The target was a Trm112p-domain-containing protein: MRLVTHNMLQCHVKGCNSNNFPLQLSDVEIEIQETDFNPKFLRNMLSKLEWNALVKTALEINITTLPNVLPNDLDEEFLKMLHRVLLETHIKQGQMICPNCNHTYPIKDGIPNMLLSETET

The starting nanobody, numbered sequentially along its chain, was: QLQLVESGGGLVQAGGSLRLSCTASGFNYAMGWFRQGPGKEREFVASISWNGNVRYYADSVKGRFTISRDNAKNTLYLQMNSLKSEDTAVYYCAAAKDIFPMISGENVYWGKGTRVTVSS

Predicted complex (target, then binder):
Amino acid sequence: MRLVTHNMLQCHVKGCNSNNFPLQLSDVEIEIQETDFNPKFLRNMLSKLEWNALVKTALEINITTLPNVLPNDLDEEFLKMLHRVLLETHIKQGQMICPNCNHTYPIKDGIPNMLLSETET
Amino acid sequence: QLQLVESGGGLVQAGGSLRLSCTASGFNYAMGWFRQGPGKEREFVASISWNGNVRYYADSVKGRFTISRDNAKNTLYLQMNSLKSEDTAVYYCAAAKDIFPMISGENVYWGKGTRVTVSS
């Protein structure tokens, strides 16, 4: 699962309606996988990102290069850094924990299991 | 000045296990292990985030080595299982503020190293 995908995932346990995003990474194994740089795709994705959540998650994994506020001028160097963080950083194993209800979403072979039991829906 | 002190190196037979430790004078860093084999460049082994929640392994050690940290003791560990002769190296504890420098080995703090010898 790429960090761009993580930025889109929210806890969906029944009754978990606030402080349920972003999901906290716990006991995760990451891989860096090179992918072709696509600046048009990145520029298009920026308006869809939850930026503050991305910065918070990046800091948890010792990525300190993201600005707290999106800059107005998006030069190529910024886009290449963002590409590495969002599109080349993969979560392969571990779990995500809801900061509100503590529900655990496992990640196996790069796939987050977002399925809930009947009692959780 | 951040100070890093490795211990736990030694001689071990192939297929054996060894646990390395590293104590640090400050512990809000990404931490990791590098190694330098005879006649080789220093290479990345494993890293762990400041809170212990995120880990990264070199392909050559994946499934055999486990990195962990105890922030209450300011100690980093490397559990090495199923050791091979190619794991023979000086192992270095490393620290960085950012995970990308940790992986590349640029702008990191280094320990003195501890020698691991794996006999066949």
């Amino acid at each position: 699962m790429r960090l761009v995908t993580h930025n889109m995932l929210q806890c969906h346990v029944k009754g978990c309606n606030s402080n349920n995003f972003p999901l906290q990474l716990s006991d995760v194994e990451i891989e860096i996988q090179e992918t072709d740089f696509n600046p048009k795709f990145l520029r298009n994705m920026l308006s869809k990102l939850e930026w503050n959540a991305l910065v918070k998650t990046a800091l948890e994994i010792n990525i300190t290069t993201l600005p707290n506020v999106l800059p107005n001028d998006l030069d190529e160097e910024f886009l290449k850094m963002l590409h590495r963080v969002l599109l080349e950083t993969h979560i392969k194993q571990g779990q995500m924990i809801c900061p509100n209800c503590n529900h655990t979403y496992p990640i196996k072979d790069g796939i987050p299991n977002m399925l809930l039991s009947e009692t959780e829906t | 000045q951040l100070q890093l002190v490795e211990s736990g190196g030694g001689l071990v037979q192939a297929g054996g296990s060894l646990r390395l430790s590293c104590t640090a004078s400050g512990f809000n860093y990404a931490m990791g292990w590098f190694r330098q084999g005879p006649g080789k460049e220093r290479e990345f082994v494993a890293s762990i985030s400041w809170n212990g929640n995120v880990r990264y392994y070199a392909d050559s050690v994946k499934g055999r080595f486990t990195i962990s940290r105890d922030n209450a003791k300011n100690t980093l560990y490397l559990q090495m299982n199923s050791l091979k002769s190619e794991d023979t190296a000086v192992y270095y504890c490393a620290a960085a503020k950012d995970i990308f420098p940790m992986i590349s080995g640029e702008n990191v703090y280094w320990g003195k190293g501890t020698r691991v010898t794996v006999s066949s």

All structures and binding outcomes described here were computed predictions, and none was measured experimentally.

The first design carried R55E/I99K. Binder Arg55 had formed a salt bridge with target Asp27 and backbone hydrogen bonds with target Val28 and Ile30, while binder Ile99 lay against target Asn62 and Ile63 and bonded to the Asn62 backbone. Against the starting design, these changes were predicted to leave a far poorer binder. No reliable pose emerged. Repulsion from Asp27 or lost nonpolar packing could have been responsible, but the two effects were not separated.

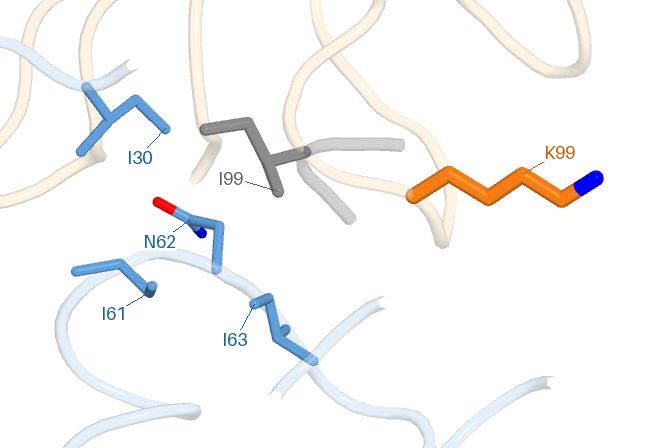
I99K laid onto the earlier pose, with the old side chain gray, the new one orange and target Ile30, Ile61, Asn62 and Ile63 blue. Each close-up shows one of several predicted models, with close polar atoms joined by dashes; the description keeps to bonds found in a majority of the models.

V54Y replaced a binder valine nestled among target Val28, Ile30 and Ile61. It made predicted binding much weaker, and the nanobody could not be placed with confidence. This hydrophobic patch probably had too little room for a tyrosine ring.

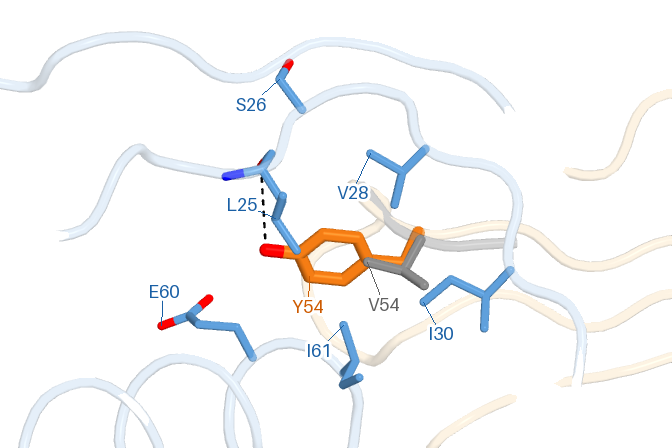
V54Y among target residues including Val28, Ile30 and Ile61.

D98P altered a binder aspartate that touched target Ile63 and hydrogen-bonded to both the backbone and side chain of target Thr64. Of the two, the starting design was by far the better predicted binder. The variant had no dependable pose, possibly because proline cannot reproduce those bonds and also constrains the loop.

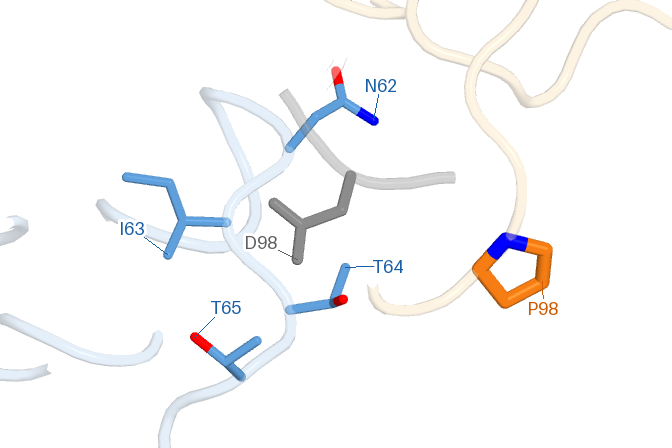
D98P laid onto the earlier pose, beside target Asn62 to Thr65.

K97Y changed a binder lysine that only grazed target Asn62 and Thr64. Relative to the start, it was predicted to give a much poorer binder. The complex was not confidently modelled, and the lysine's marginal contacts did not explain so large a loss.

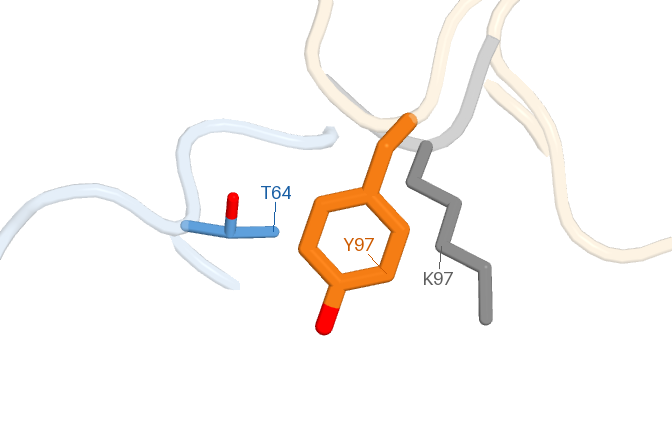
K97Y beside target Thr64.

F100L exchanged a binder phenylalanine resting on target Ile63, Arg84 and Val85. The change weakened predicted binding. Leucine kept only Ile63, suggesting that the larger ring was needed to reach the helix bearing the other two. Nearby contacts also shifted: binder Ser49 and Asp98 gained packing against target Asn62, whereas binder Ala30 lost it.

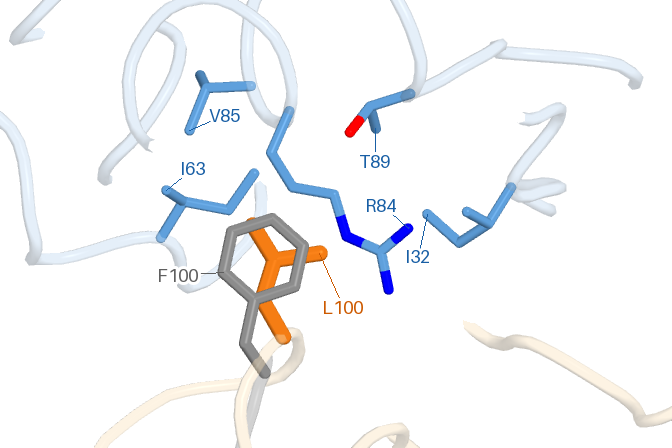
F100L with target Ile32, Ile63, Arg84, Val85 and Thr89.

W50A/K97R changed the peripheral Lys97 together with binder Trp50, which lay against target Asn62, bonded to it through the main chain and also hydrogen-bonded to the backbone of target Leu59. Neither the start nor the variant was clearly the better predicted binder, and the start was retained. Ala50 preserved the backbone bond to Asn62, and Arg97 remained peripheral. The indole ring thus appeared dispensable, unless the two changes offset each other.

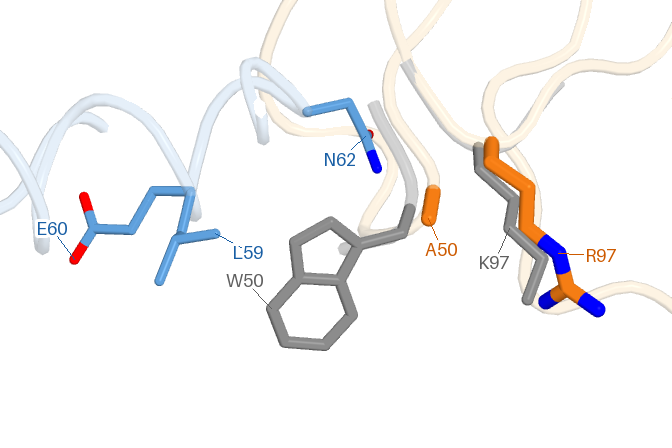
W50A/K97R with target Leu59, Glu60 and Asn62.

D98N substituted an amide for the binder carboxylate that bonded to target Thr64. Against the starting design, it was predicted to leave a far poorer binder. No trustworthy pose was obtained. Because asparagine is nearly the same size as aspartate, the charge or the pair of acceptor oxygens probably mattered.

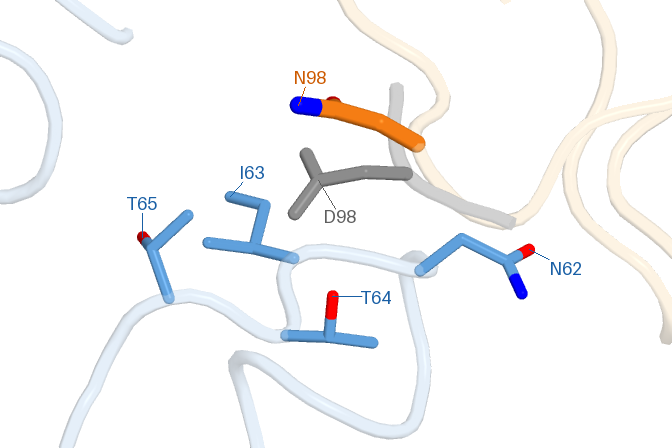
D98N beside target Asn62 to Thr65.

K97S shortened the binder lysine at the fringe of target Asn62 and Thr64. It made modelled binding weaker. Serine was similarly marginal, but binder Trp50 lost its bond to target Leu59. Taken with the tyrosine and arginine variants, this hinted that a long, flexible, basic side chain supported the binding loops indirectly.

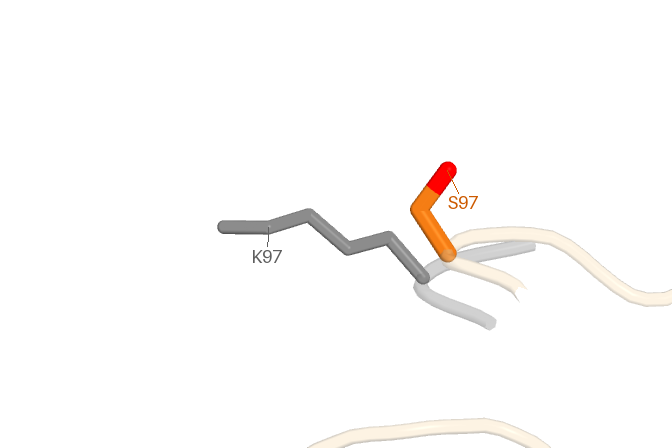
K97S, with no target residue near enough to be drawn.

S49Y/V54K combined changes at binder Ser49, which skirted target Glu60, Ile61 and Asn62, and at binder Val54 in the hydrophobic patch. Of the two designs, the starting one was predicted to bind far better. The variant could not be positioned reliably. Tyrosine may have crowded the interface, or lysine may have put a charge among nonpolar residues.

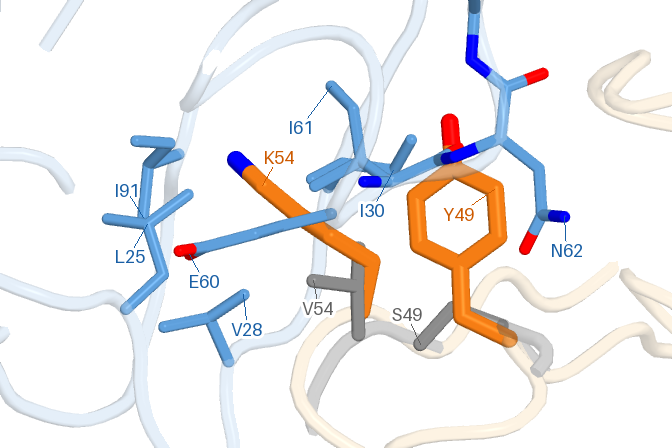
S49Y/V54K laid onto the earlier pose, with target residues including Val28, Ile30, Glu60, Ile61 and Asn62.

N53I replaced a binder asparagine that contacted target Ser26 and paired its backbone with target Asp27 and Val28. Compared with the start, the result was a poorer predicted binder. The backbone pairing survived, Ile53 leaned on target Leu25 instead, and binder Asn51 gained a bond to the backbone of target Glu60. These contacts offered no clear cause, although a β-branched residue may have suited the local backbone less well.

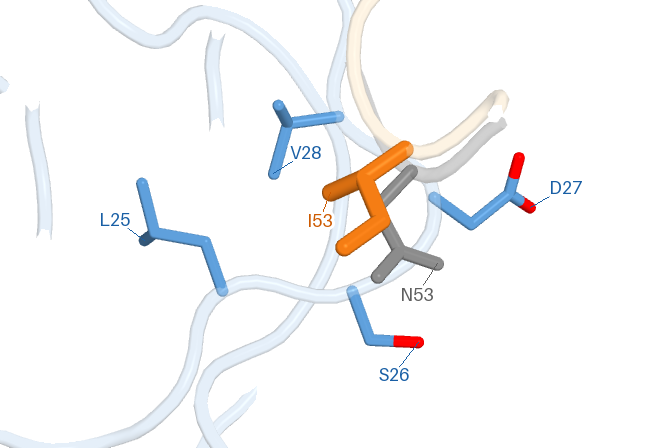
N53I alongside target Leu25 to Val28.

D98K reversed the charge of the binder residue bonded to target Thr64. This made predicted binding far weaker and left the pose uncertain. Lysine is longer than aspartate and its side chain cannot accept hydrogen bonds, which plausibly disrupted the attachment to Thr64.

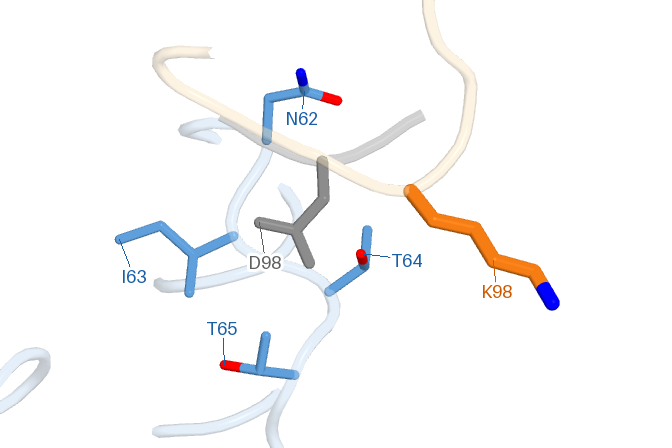
D98K beside target Asn62 to Thr65.

R55K kept the positive charge of the binder arginine that paired with target Asp27. Between the start and this variant, the better predicted binder was the start. Lys55 retained the backbone bonds to target Val28 and Ile30 but lost the salt bridge, suggesting that arginine's reach and geometry mattered beyond its charge.

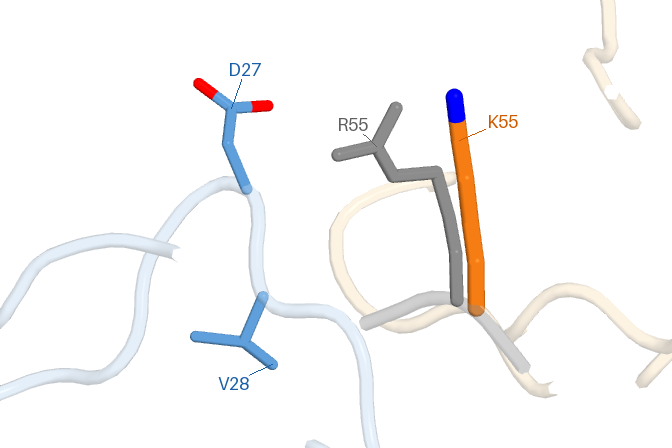
R55K with target Asp27 and Val28.

A30I enlarged a binder alanine that sat against target Asn62. Against the starting design, it was predicted to give a far better binder, and it became the best design so far. Binder Ile30 still touched Asn62 and acquired no new partner. It may have filled the space more snugly, though the contacts alone did not account for the size of the gain.

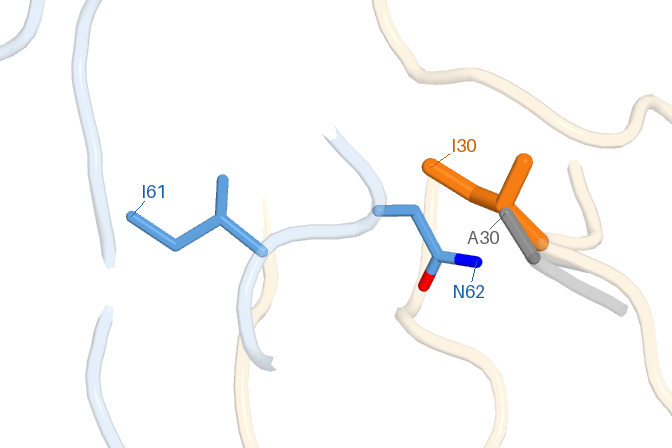
A30I beside target Ile61 and Asn62.

W50A/E106R was made on the A30I background, where binder Trp50 lay against target Asn62 and bonded to it through the backbone, and binder Glu106 had no persistent target contact. The pair strengthened predicted binding and was carried forward. Ala50 kept only the backbone bond, and Arg106 found no lasting partner. The contacts did not explain the gain, and neither change could be credited alone.

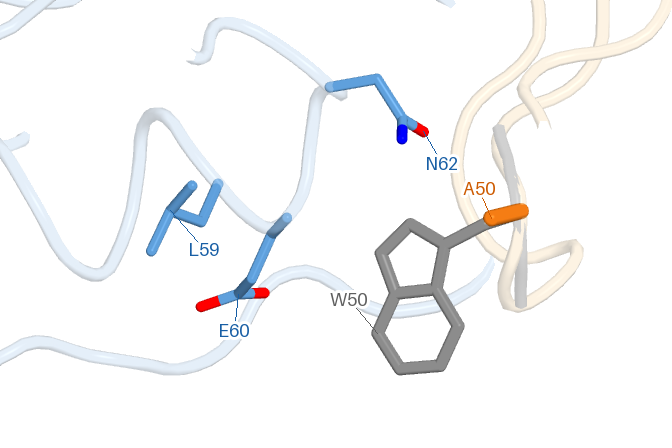
W50A with target Leu59, Glu60 and Asn62.

D98S shortened the binder aspartate that still hydrogen-bonded to target Thr64. Of this variant and the best design so far, the latter was predicted to bind better. Ser98 merely touched Thr64, and binder Ala50 lost its bond to target Asn62. New bonds from binder Asn53 and Tyr56 to the backbones of target Asp27 and Ile32, respectively, apparently did not compensate.

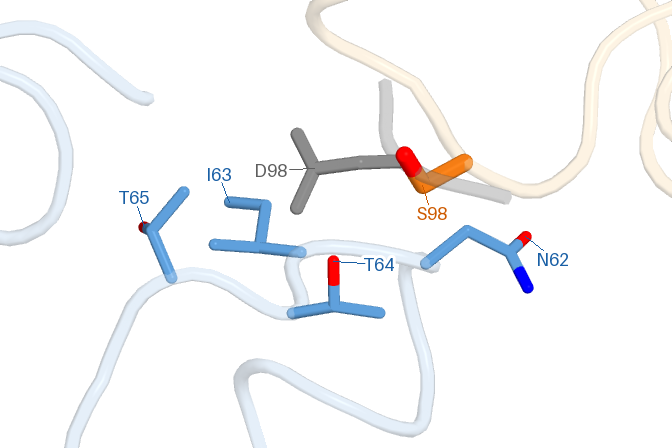
D98S beside target Asn62 to Thr65.

A50N placed an amide side chain on the binder residue whose backbone bonded to target Asn62. Against the best design so far, predicted binding was essentially unchanged, and Ala50 was retained. Asn50 made the same bond, consistent with this position acting mainly through its backbone.

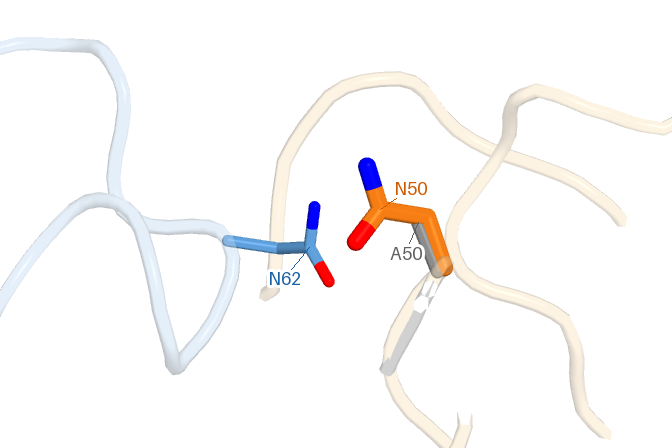
A50N beside target Asn62.

M102L replaced a binder methionine that had no consistent contact with the target. It made predicted binding stronger and was kept. Leucine made no regular contact either, so any explanation, such as a better-ordered loop around binder Phe100 and Ile103, remained speculative.

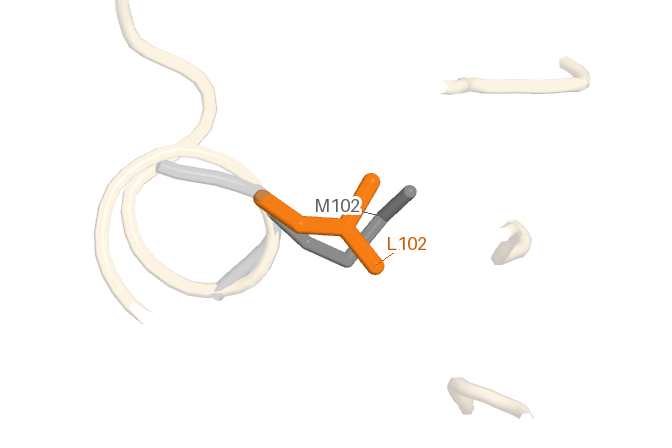
M102L, with no target residue near enough to be drawn.

The best design overall, A30I/W50A/M102L/E106R, had a confidently modelled interface and was predicted to bind far better than the start: QLQLVESGGGLVQAGGSLRLSCTASGFNYIMGWFRQGPGKEREFVASISANGNVRYYADSVKGRFTISRDNAKNTLYLQMNSLKSEDTAVYYCAAAKDIFPLISGRNVYWGKGTRVTVSS

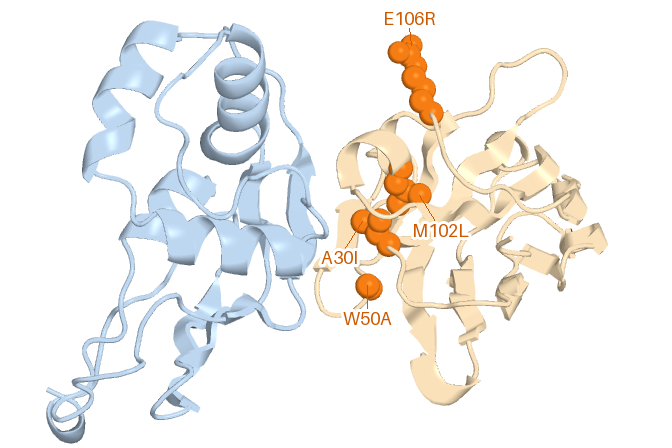
The final complex, with the target pale blue, the binder pale orange and the side chains that differ from the start as orange spheres.

The predictions favored a binder that held both a strand and a loop of the target. Along the strand, binder residues 53 and 55 paired backbone to backbone with target Asp27, Val28 and Ile30. Asparagine was preferred to isoleucine at 53, a compact hydrophobic valine suited 54, and arginine at 55 reached Asp27. Binder Tyr56, Tyr57 and Ile103 covered target Glu29 to Ile32, and binder Lys62 formed a salt bridge with target Glu31, which also lay near the like-charged binder Asp59. None of these five binder positions was varied.

At the target's Asn62 to Thr64 loop, the predictions favored isoleucine at binder position 30, aspartate at 98 to bond with Thr64, and phenylalanine at 100 to span target Ile63 and Arg84. Binder Ile99 added packing and a backbone bond, while position 50 appeared to need little beyond its backbone. Outside the main contacts, lysine or possibly arginine suited 97, leucine suited 102, and Arg106 was favored in combination with Ala50. The predictions argued against replacing Asp98 or Arg55, even conservatively, shrinking Phe100, placing tyrosine or serine at 97, and introducing bulk, or perhaps charge, at 54.